Editing a minibinder against Staphylococcus HisH

Target, the imidazole glycerol phosphate synthase subunit HisH from Staphylococcus: MIVIVDYGLGNILNVQRAVQHLGYDVVVSRDPEVIERADQLILPGVGHFKDAMQAIDRYELAPLLKSQQKPIIGICLGMQLLYAFSEEGHVPGLGFFEGHVRAIETPYTVPHLGWNQLKSDVPGLDKDVYYVHTYQAPMNEDVVAYTDYGTQIPGIVQRGQYIGIQFHPEKSGDYGLDILAQALKGGWQHD

Starting design, a 63-residue minibinder: DERDRREFISDLMFEIWDNAENEEELEEFLERLRSENGDPEYLERLEEVAEFARAYFRRLEGR

Predicted starting complex, target first:
Amino acid sequence: MIVIVDYGLGNILNVQRAVQHLGYDVVVSRDPEVIERADQLILPGVGHFKDAMQAIDRYELAPLLKSQQKPIIGICLGMQLLYAFSEEGHVPGLGFFEGHVRAIETPYTVPHLGWNQLKSDVPGLDKDVYYVHTYQAPMNEDVVAYTDYGTQIPGIVQRGQYIGIQFHPEKSGDYGLDILAQALKGGWQHD
Amino acid sequence: DERDRREFISDLMFEIWDNAENEEELEEFLERLRSENGDPEYLERLEEVAEFARAYFRRLEGR
Repeated sequence: MIVIVDYGLGNILNVQRAVQHLGYDVVVSRDPEVIERADQLILPGVGHFKDAMQAIDRYELAPLLKSQQKPIIGICLGMQLLYAFSEEGHVPGLGFFEGHVRAIETPYTVPHLGWNQLKSDVPGLDKDVYYVHTYQAPMNEDVVAYTDYGTQIPGIVQRGQYIGIQFHPEKSGDYGLDILAQALKGGWQHD
Repeated sequence: DERDRREFISDLMFEIWDNAENEEELEEFLERLRSENGDPEYLERLEEVAEFARAYFRRLEGR
């Protein structure tokens, strides 16, 4: 059973439909008992990092999520929330990944909006996916795949059982759904 | 300001995804938005996002 963590910010329905399409039982919840019973968690989100962390704190979800010791997949804003800090609001995140989320610095337009190609040493992570974002994770050893947009932008990150996807796999066609399926099977880094 | 523009673009793209599943539905949704708000600055920003949204659906549909 997969739980999509509902801390009150949108894009839940599109993610829920994608996970169901892949053949998983999925529940949308913020109930601690439901989250504790989940095999895996998805942290969705769009909008402002600070607002998301305020919502997470209001529902006391941070200590709950940190106590679970199970796979978490963060999508778009949800990926960024997995980081230690964001300059969007100058507030701490959940801290599953080290480093700061920072504004994209590029000669191109922001937000990074559109189809753009993944690049990776992992075979098959090399096609277009759809981005809508203004802030980015740091390039470091956690990055599984990145995209060039006048700077290098992490597209997929992984550290142990924690995975982040900056683009929207649920809106990136069959290729995006295949990426989401791979993340749900434990991703690309295996210890 | 530039921050407001960036937020508008992102918010509208997500709103489009909630209201359209193809290019035909996109154009119907955009027409509703134009009919509801005639402010020239709003309409200019709407058309900027519309170009990206059309590219999204065309690529998704293999065109």

The binder met the site with helices 1 and 3. On helix 1, Arg5, Arg6 and Ile9 lay along the target loop containing Val110 and Pro111, while Met13, Phe14 and Trp17 covered a patch formed by target Val46, Leu113, Tyr130, Val132, His168 and Lys171. On helix 3, Phe52 rested on target Leu113, and the binder's Tyr56, Arg59 and Leu60 gathered around target Trp115. All structures and outcomes here were predicted by a model, and none was measured.

I9N was disfavored by the calculation relative to the start. Asn9 still touched target Pro111, as Ile9 had, but binder Arg5 lost its hydrogen bond to the backbone of target Val110. A polar amide was probably a poorer partner for the proline ring.

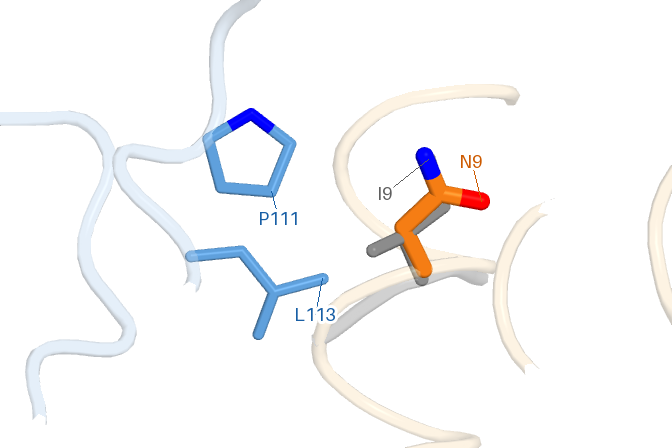
I9N beside target Pro111 and Leu113, with the old side chain in gray, the new one in orange and target residues in blue. Each close-up shows one of several predicted models, with close polar atoms joined by dashes; the description keeps to bonds found in a majority of the models.

F14W/D18S/A55G gave a far poorer predicted binder. Phe14 had sat against target Val46, Val132 and His168, and the larger Trp14 traded Val132 for target Asn11. Ser18 lost a glancing contact with target Asn14, while position 55 still grazed target Trp115. An oversized ring or a helix loosened by glycine could have contributed.

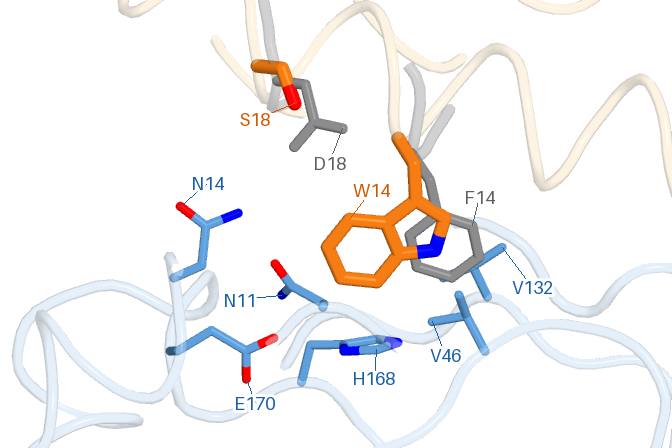
F14W and D18S near target Asn11, Asn14, Val46, Val132 and His168.

With F14D alone, predicted binding was greatly reduced. Asp14 formed a salt bridge with target Lys171 but gave up the ring's packing, and binder Met13 came away from target Leu113 and Tyr130. Even with another salt bridge, from binder Arg6 to target Glu88, charge pairing apparently could not replace the lost nonpolar contact.

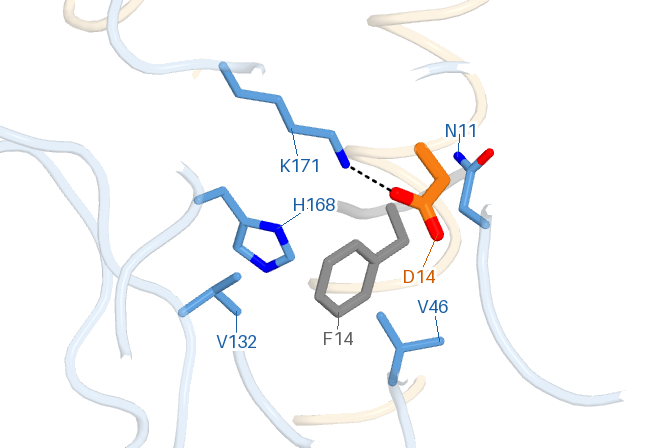
F14D with target Val46, Val132, His168 and Lys171.

E7Y left predicted binding essentially unchanged. Where Glu7 had only brushed target His48, Tyr7 lay against it and hydrogen-bonded to target Glu88. The added contacts brought no evident benefit, and the edit was not kept.

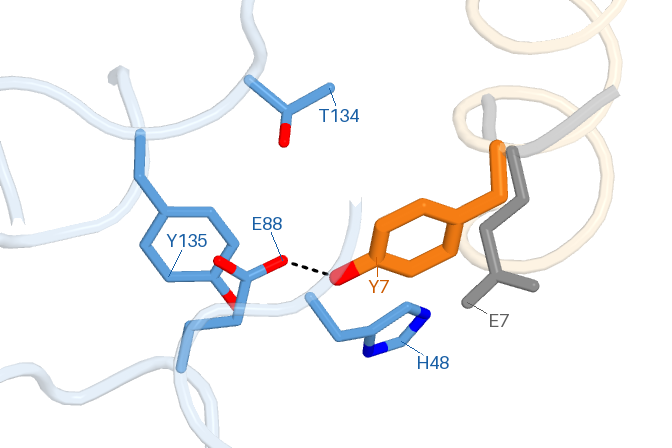
E7Y beside target His48 and Glu88.

R6Y was predicted to be harmless, but no improvement. Tyr6 kept the arginine's contacts with target Pro111 and Thr134 and exchanged target Val110 for His133. Nearby gains and losses of packing may have cancelled, and Arg6 stayed.

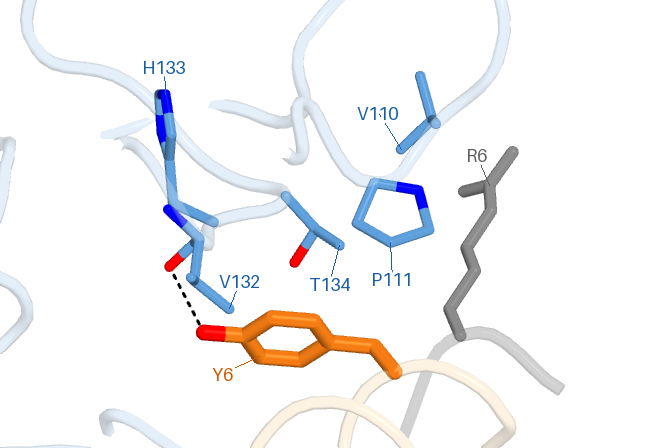
R6Y among target Val110, Pro111, His133 and Thr134.

The calculation strongly disfavored R5E/E7L/Y56V. The binder could not be placed reliably, so its new contacts were unknown. The edits removed Arg5, which had bonded to the target backbone, and Tyr56, which had nestled against target Trp115, Tyr130 and Lys171 with hydrogen bonds to Trp115 and Lys171. Either loss could have mattered.

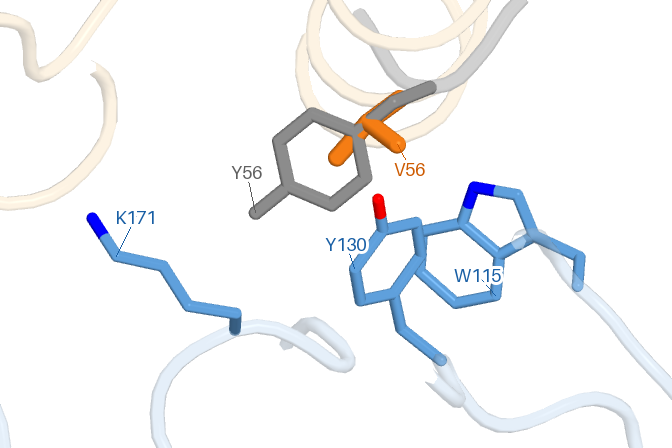
Y56V with target Trp115, Tyr130 and Lys171.

E2W/F14V/Y56T was predicted to weaken binding severely, and again no dependable bound arrangement emerged. Glu2 had hardly reached target Val110, but Phe14 and Tyr56 had both been well engaged. Their short, beta-branched replacements probably covered less surface and suited the helices less well.

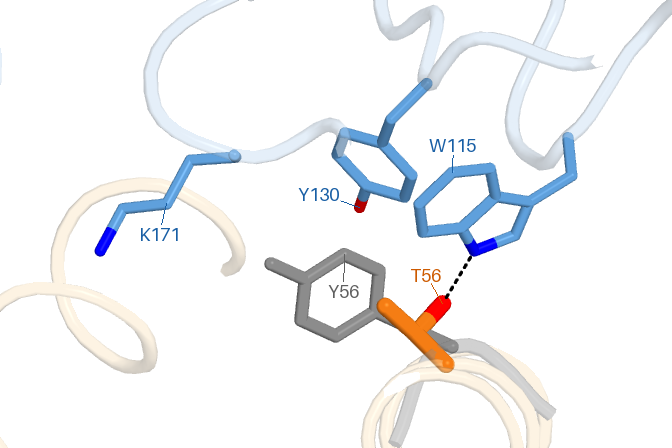
Y56T near target Trp115, Tyr130 and Lys171.

I9M/M13Y/L60E was a much poorer predicted binder. Met9 and Glu60 stayed on target Pro111 and Trp115, respectively, and Tyr13 added contact with target Val132 and a hydrogen bond to target Tyr130. However, binder Arg6 left Pro111, and binder Tyr56 lost its backbone hydrogen bond to Trp115. The local gains may have come at the cost of the overall fit.

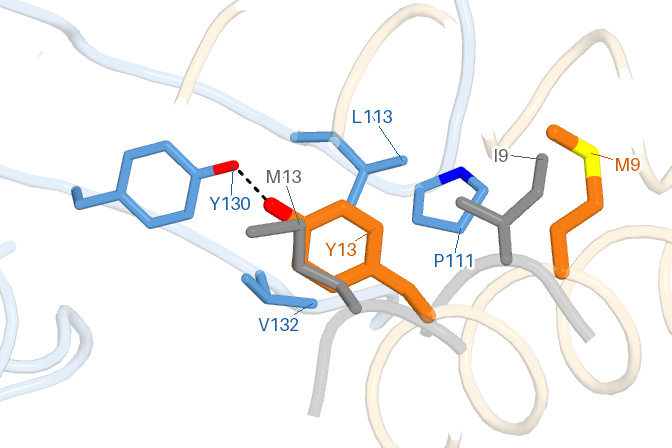
M13Y and I9M against target Pro111, Leu113, Tyr130 and Val132.

F52H was predicted to strengthen binding, and it replaced the start as the best design so far. His52 leaned on target Leu113 just as Phe52 had, so the contacts did not explain the gain. A smaller, more polar ring may have sat more comfortably beside this strand. The following designs all carried it.

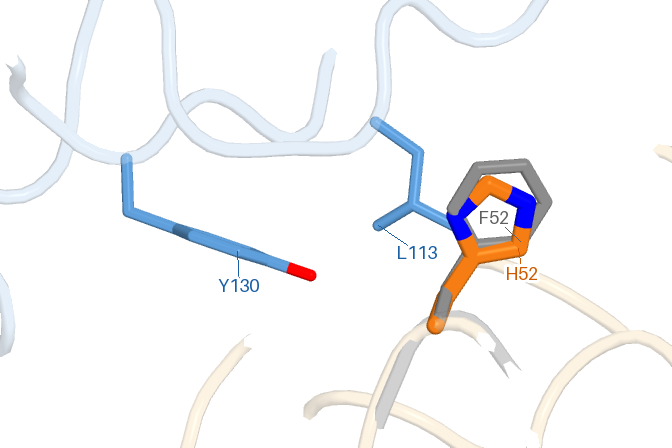
F52H beside target Leu113 and Tyr130.

Adding Y56M made no appreciable difference to predicted binding, and it was not kept. Met56 held on to target Tyr130 and Lys171 but lost the tyrosine's hydrogen bonds and its contact with target Trp115. Elsewhere, binder Glu21 gained a salt bridge to target Arg17. A long nonpolar side chain seemed sufficient here, perhaps with help from that new pair.

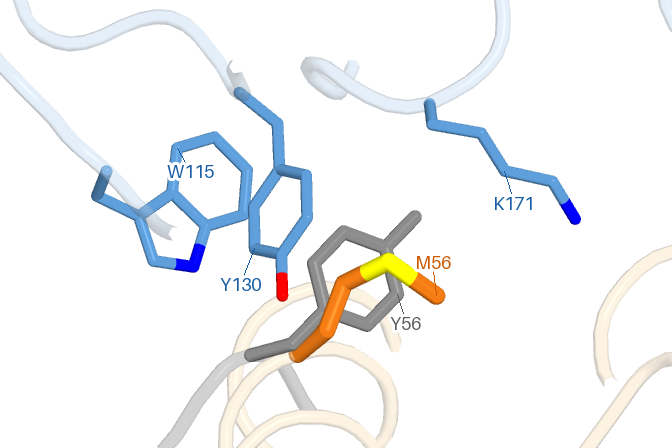
Y56M with target Trp115, Tyr130 and Lys171.

R5V/F14M/R59E reduced predicted binding relative to the F52H design. Val5 lost the bond to target Val110, and Met14 reached target Asn11 instead of Val132. Glu59 put a negative charge beside target Asp128, where Arg59 had made a salt bridge. Repulsion was a plausible cost, though it could not be separated from the other changes.

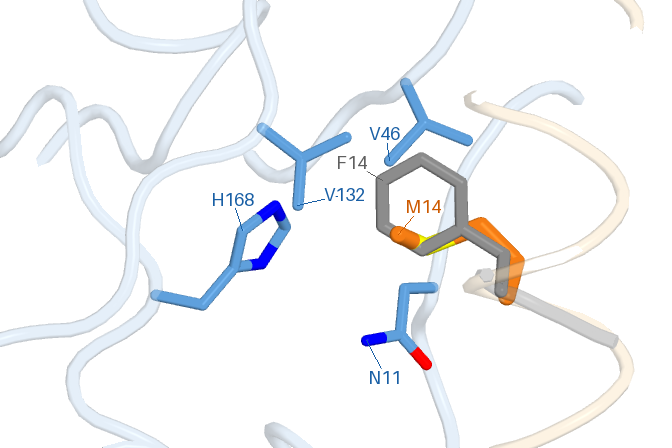
F14M among target Asn11, Val46, Val132 and His168.

R6N/F14E/L60M was predicted to be harmful. Asn6 kept the arginine's partners, and Met60 added target Gly173 to its contact with Trp115. Glu14 hydrogen-bonded to target His168 but retained packing only with target Val46, and binder Tyr56 lost its backbone bond to Trp115. As with Asp14, a carboxylate may have been costly on this largely nonpolar patch.

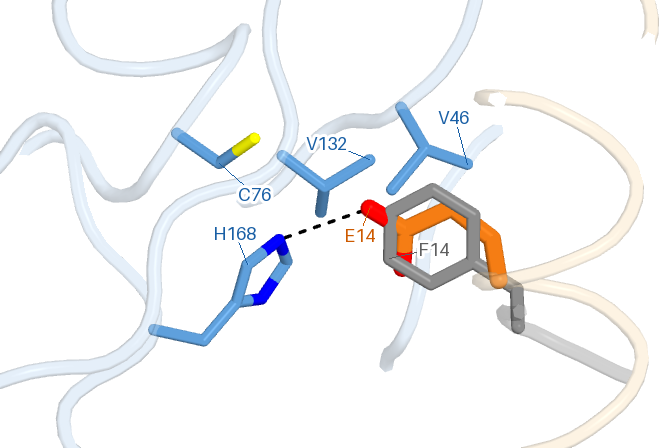
F14E near target Val46, Cys76, Val132 and His168.

I9Y gave a poorer predicted binder than the best design so far. Both side chains lay on target Pro111, leaving no clear cause in the contacts. Together with I9N, this suggested a preference for an aliphatic side chain over a polar or bulky aromatic one.

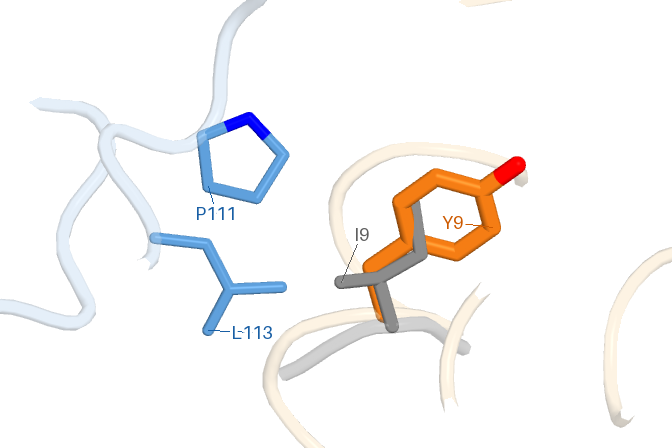
I9Y beside target Pro111 and Leu113.

With I9L, predicted binding stayed about the same. Leu9 preserved the contact with target Pro111, as expected of a similar aliphatic residue, and binder His52 gained a hydrogen bond to the backbone of target Leu113. Ile9 was retained.

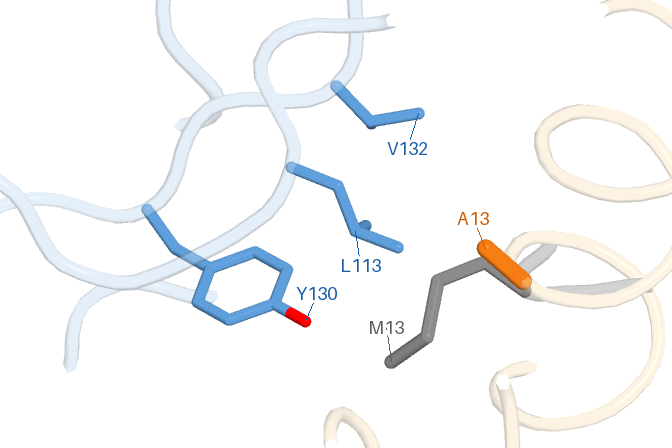
M13A beside target Leu113, Tyr130 and Val132.



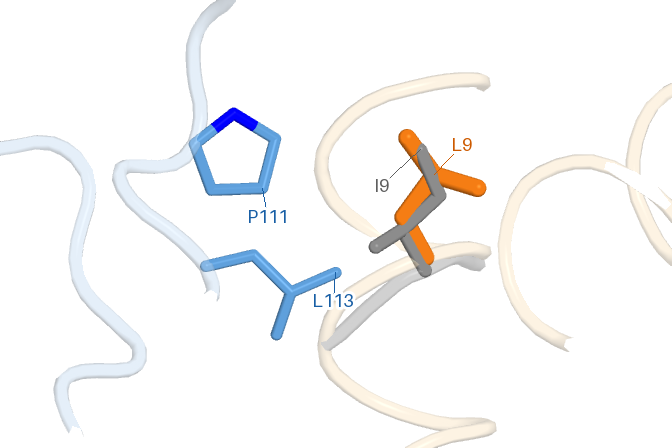
I9L beside target Pro111 and Leu113.

E2M/R5N/M13A, tried just before I9L on the same F52H design, was predicted to be very harmful. Neither Met2 nor Asn5 held a lasting contact, so the bond to target Val110 was gone. Met13 had covered target Leu113 and Tyr130, whereas Ala13 only skimmed Leu113 and Val132, probably leaving a gap in the interface.

R5H/Y56F/R59Y was disfavored by the calculation. His5 let go of target Val110. Phe56 kept the tyrosine's packing but neither hydrogen bond, and Tyr59 replaced the salt bridge to target Asp128 with a hydrogen bond. Since Met56 had been tolerated without hydrogen bonds, the lost arginines were the likelier cause, though neither was tested alone.

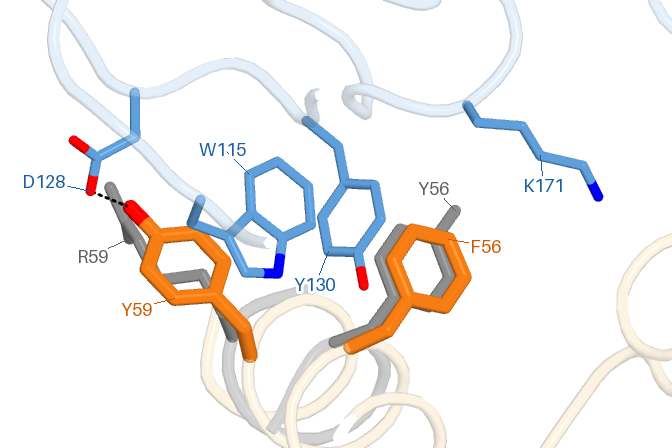
Y56F and R59Y with target Trp115, Asp128, Tyr130 and Lys171.

S10V/F14H/W17L improved predicted binding and was kept. Ser10 had scarcely reached the target, whereas Val10 settled against target Pro111, Val132 and His133. His14 kept the phenylalanine's partners and added a hydrogen bond to target His168. Leu17 gave up the tryptophan's packing with target Val132, His168 and Lys171, but stayed on Tyr130 and made a backbone hydrogen bond to Lys171. Binder Ile9 also reached target Leu113, binder Met13 reached target Val132, and binder Asp18 hydrogen-bonded to target Asn14. Redistributing bulk may have seated helix 1 more closely, but no single edit could be credited.

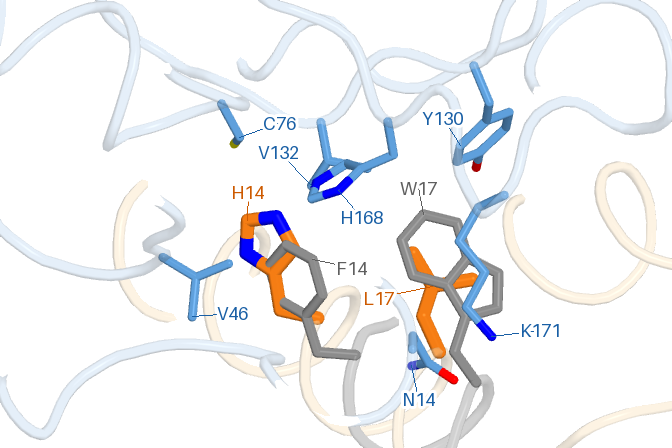
F14H and W17L among target Val46, Tyr130, Val132, His168 and Lys171.

The best design overall carried S10V/F14H/W17L/F52H and was a far better predicted binder than the start, with a confidently modelled interface: DERDRREFIVDLMHEILDNAENEEELEEFLERLRSENGDPEYLERLEEVAEHARAYFRRLEGR

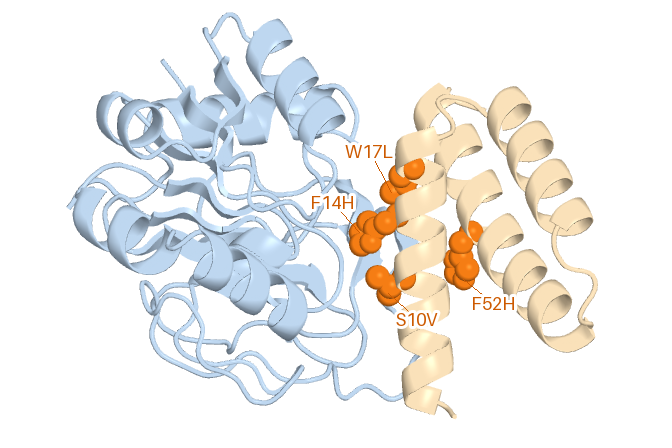
The final complex, with the target in pale blue, the binder in pale orange and the side chains changed by S10V/F14H/W17L/F52H as orange spheres.

Against this target, the predictions favored a continuous nonpolar face on binder helix 1: isoleucine or leucine at position 9 against target Pro111, methionine at 13 over target Leu113 and Tyr130, and a single ring at 14 against target Val46, Val132 and His168. The preferred version combined His14 with Val10 and Leu17. On helix 3, they favored histidine at 52 and accepted tyrosine or methionine at 56. The best designs also kept Arg5 for the backbone of target Val110 and Arg59 for target Asp128, although the evidence for these, and for Met13, came only from combined edits. Positions 6 and 7 each tolerated tyrosine without gain.

The predictions argued against aspartate at binder position 14 and asparagine or tyrosine at 9. Less directly, they argued against glutamate or tryptophan at 14, short side chains at 13, 14 or 56, and a negative charge facing target Asp128. New polar contacts were generally not enough to rescue a design that had lost its central packing.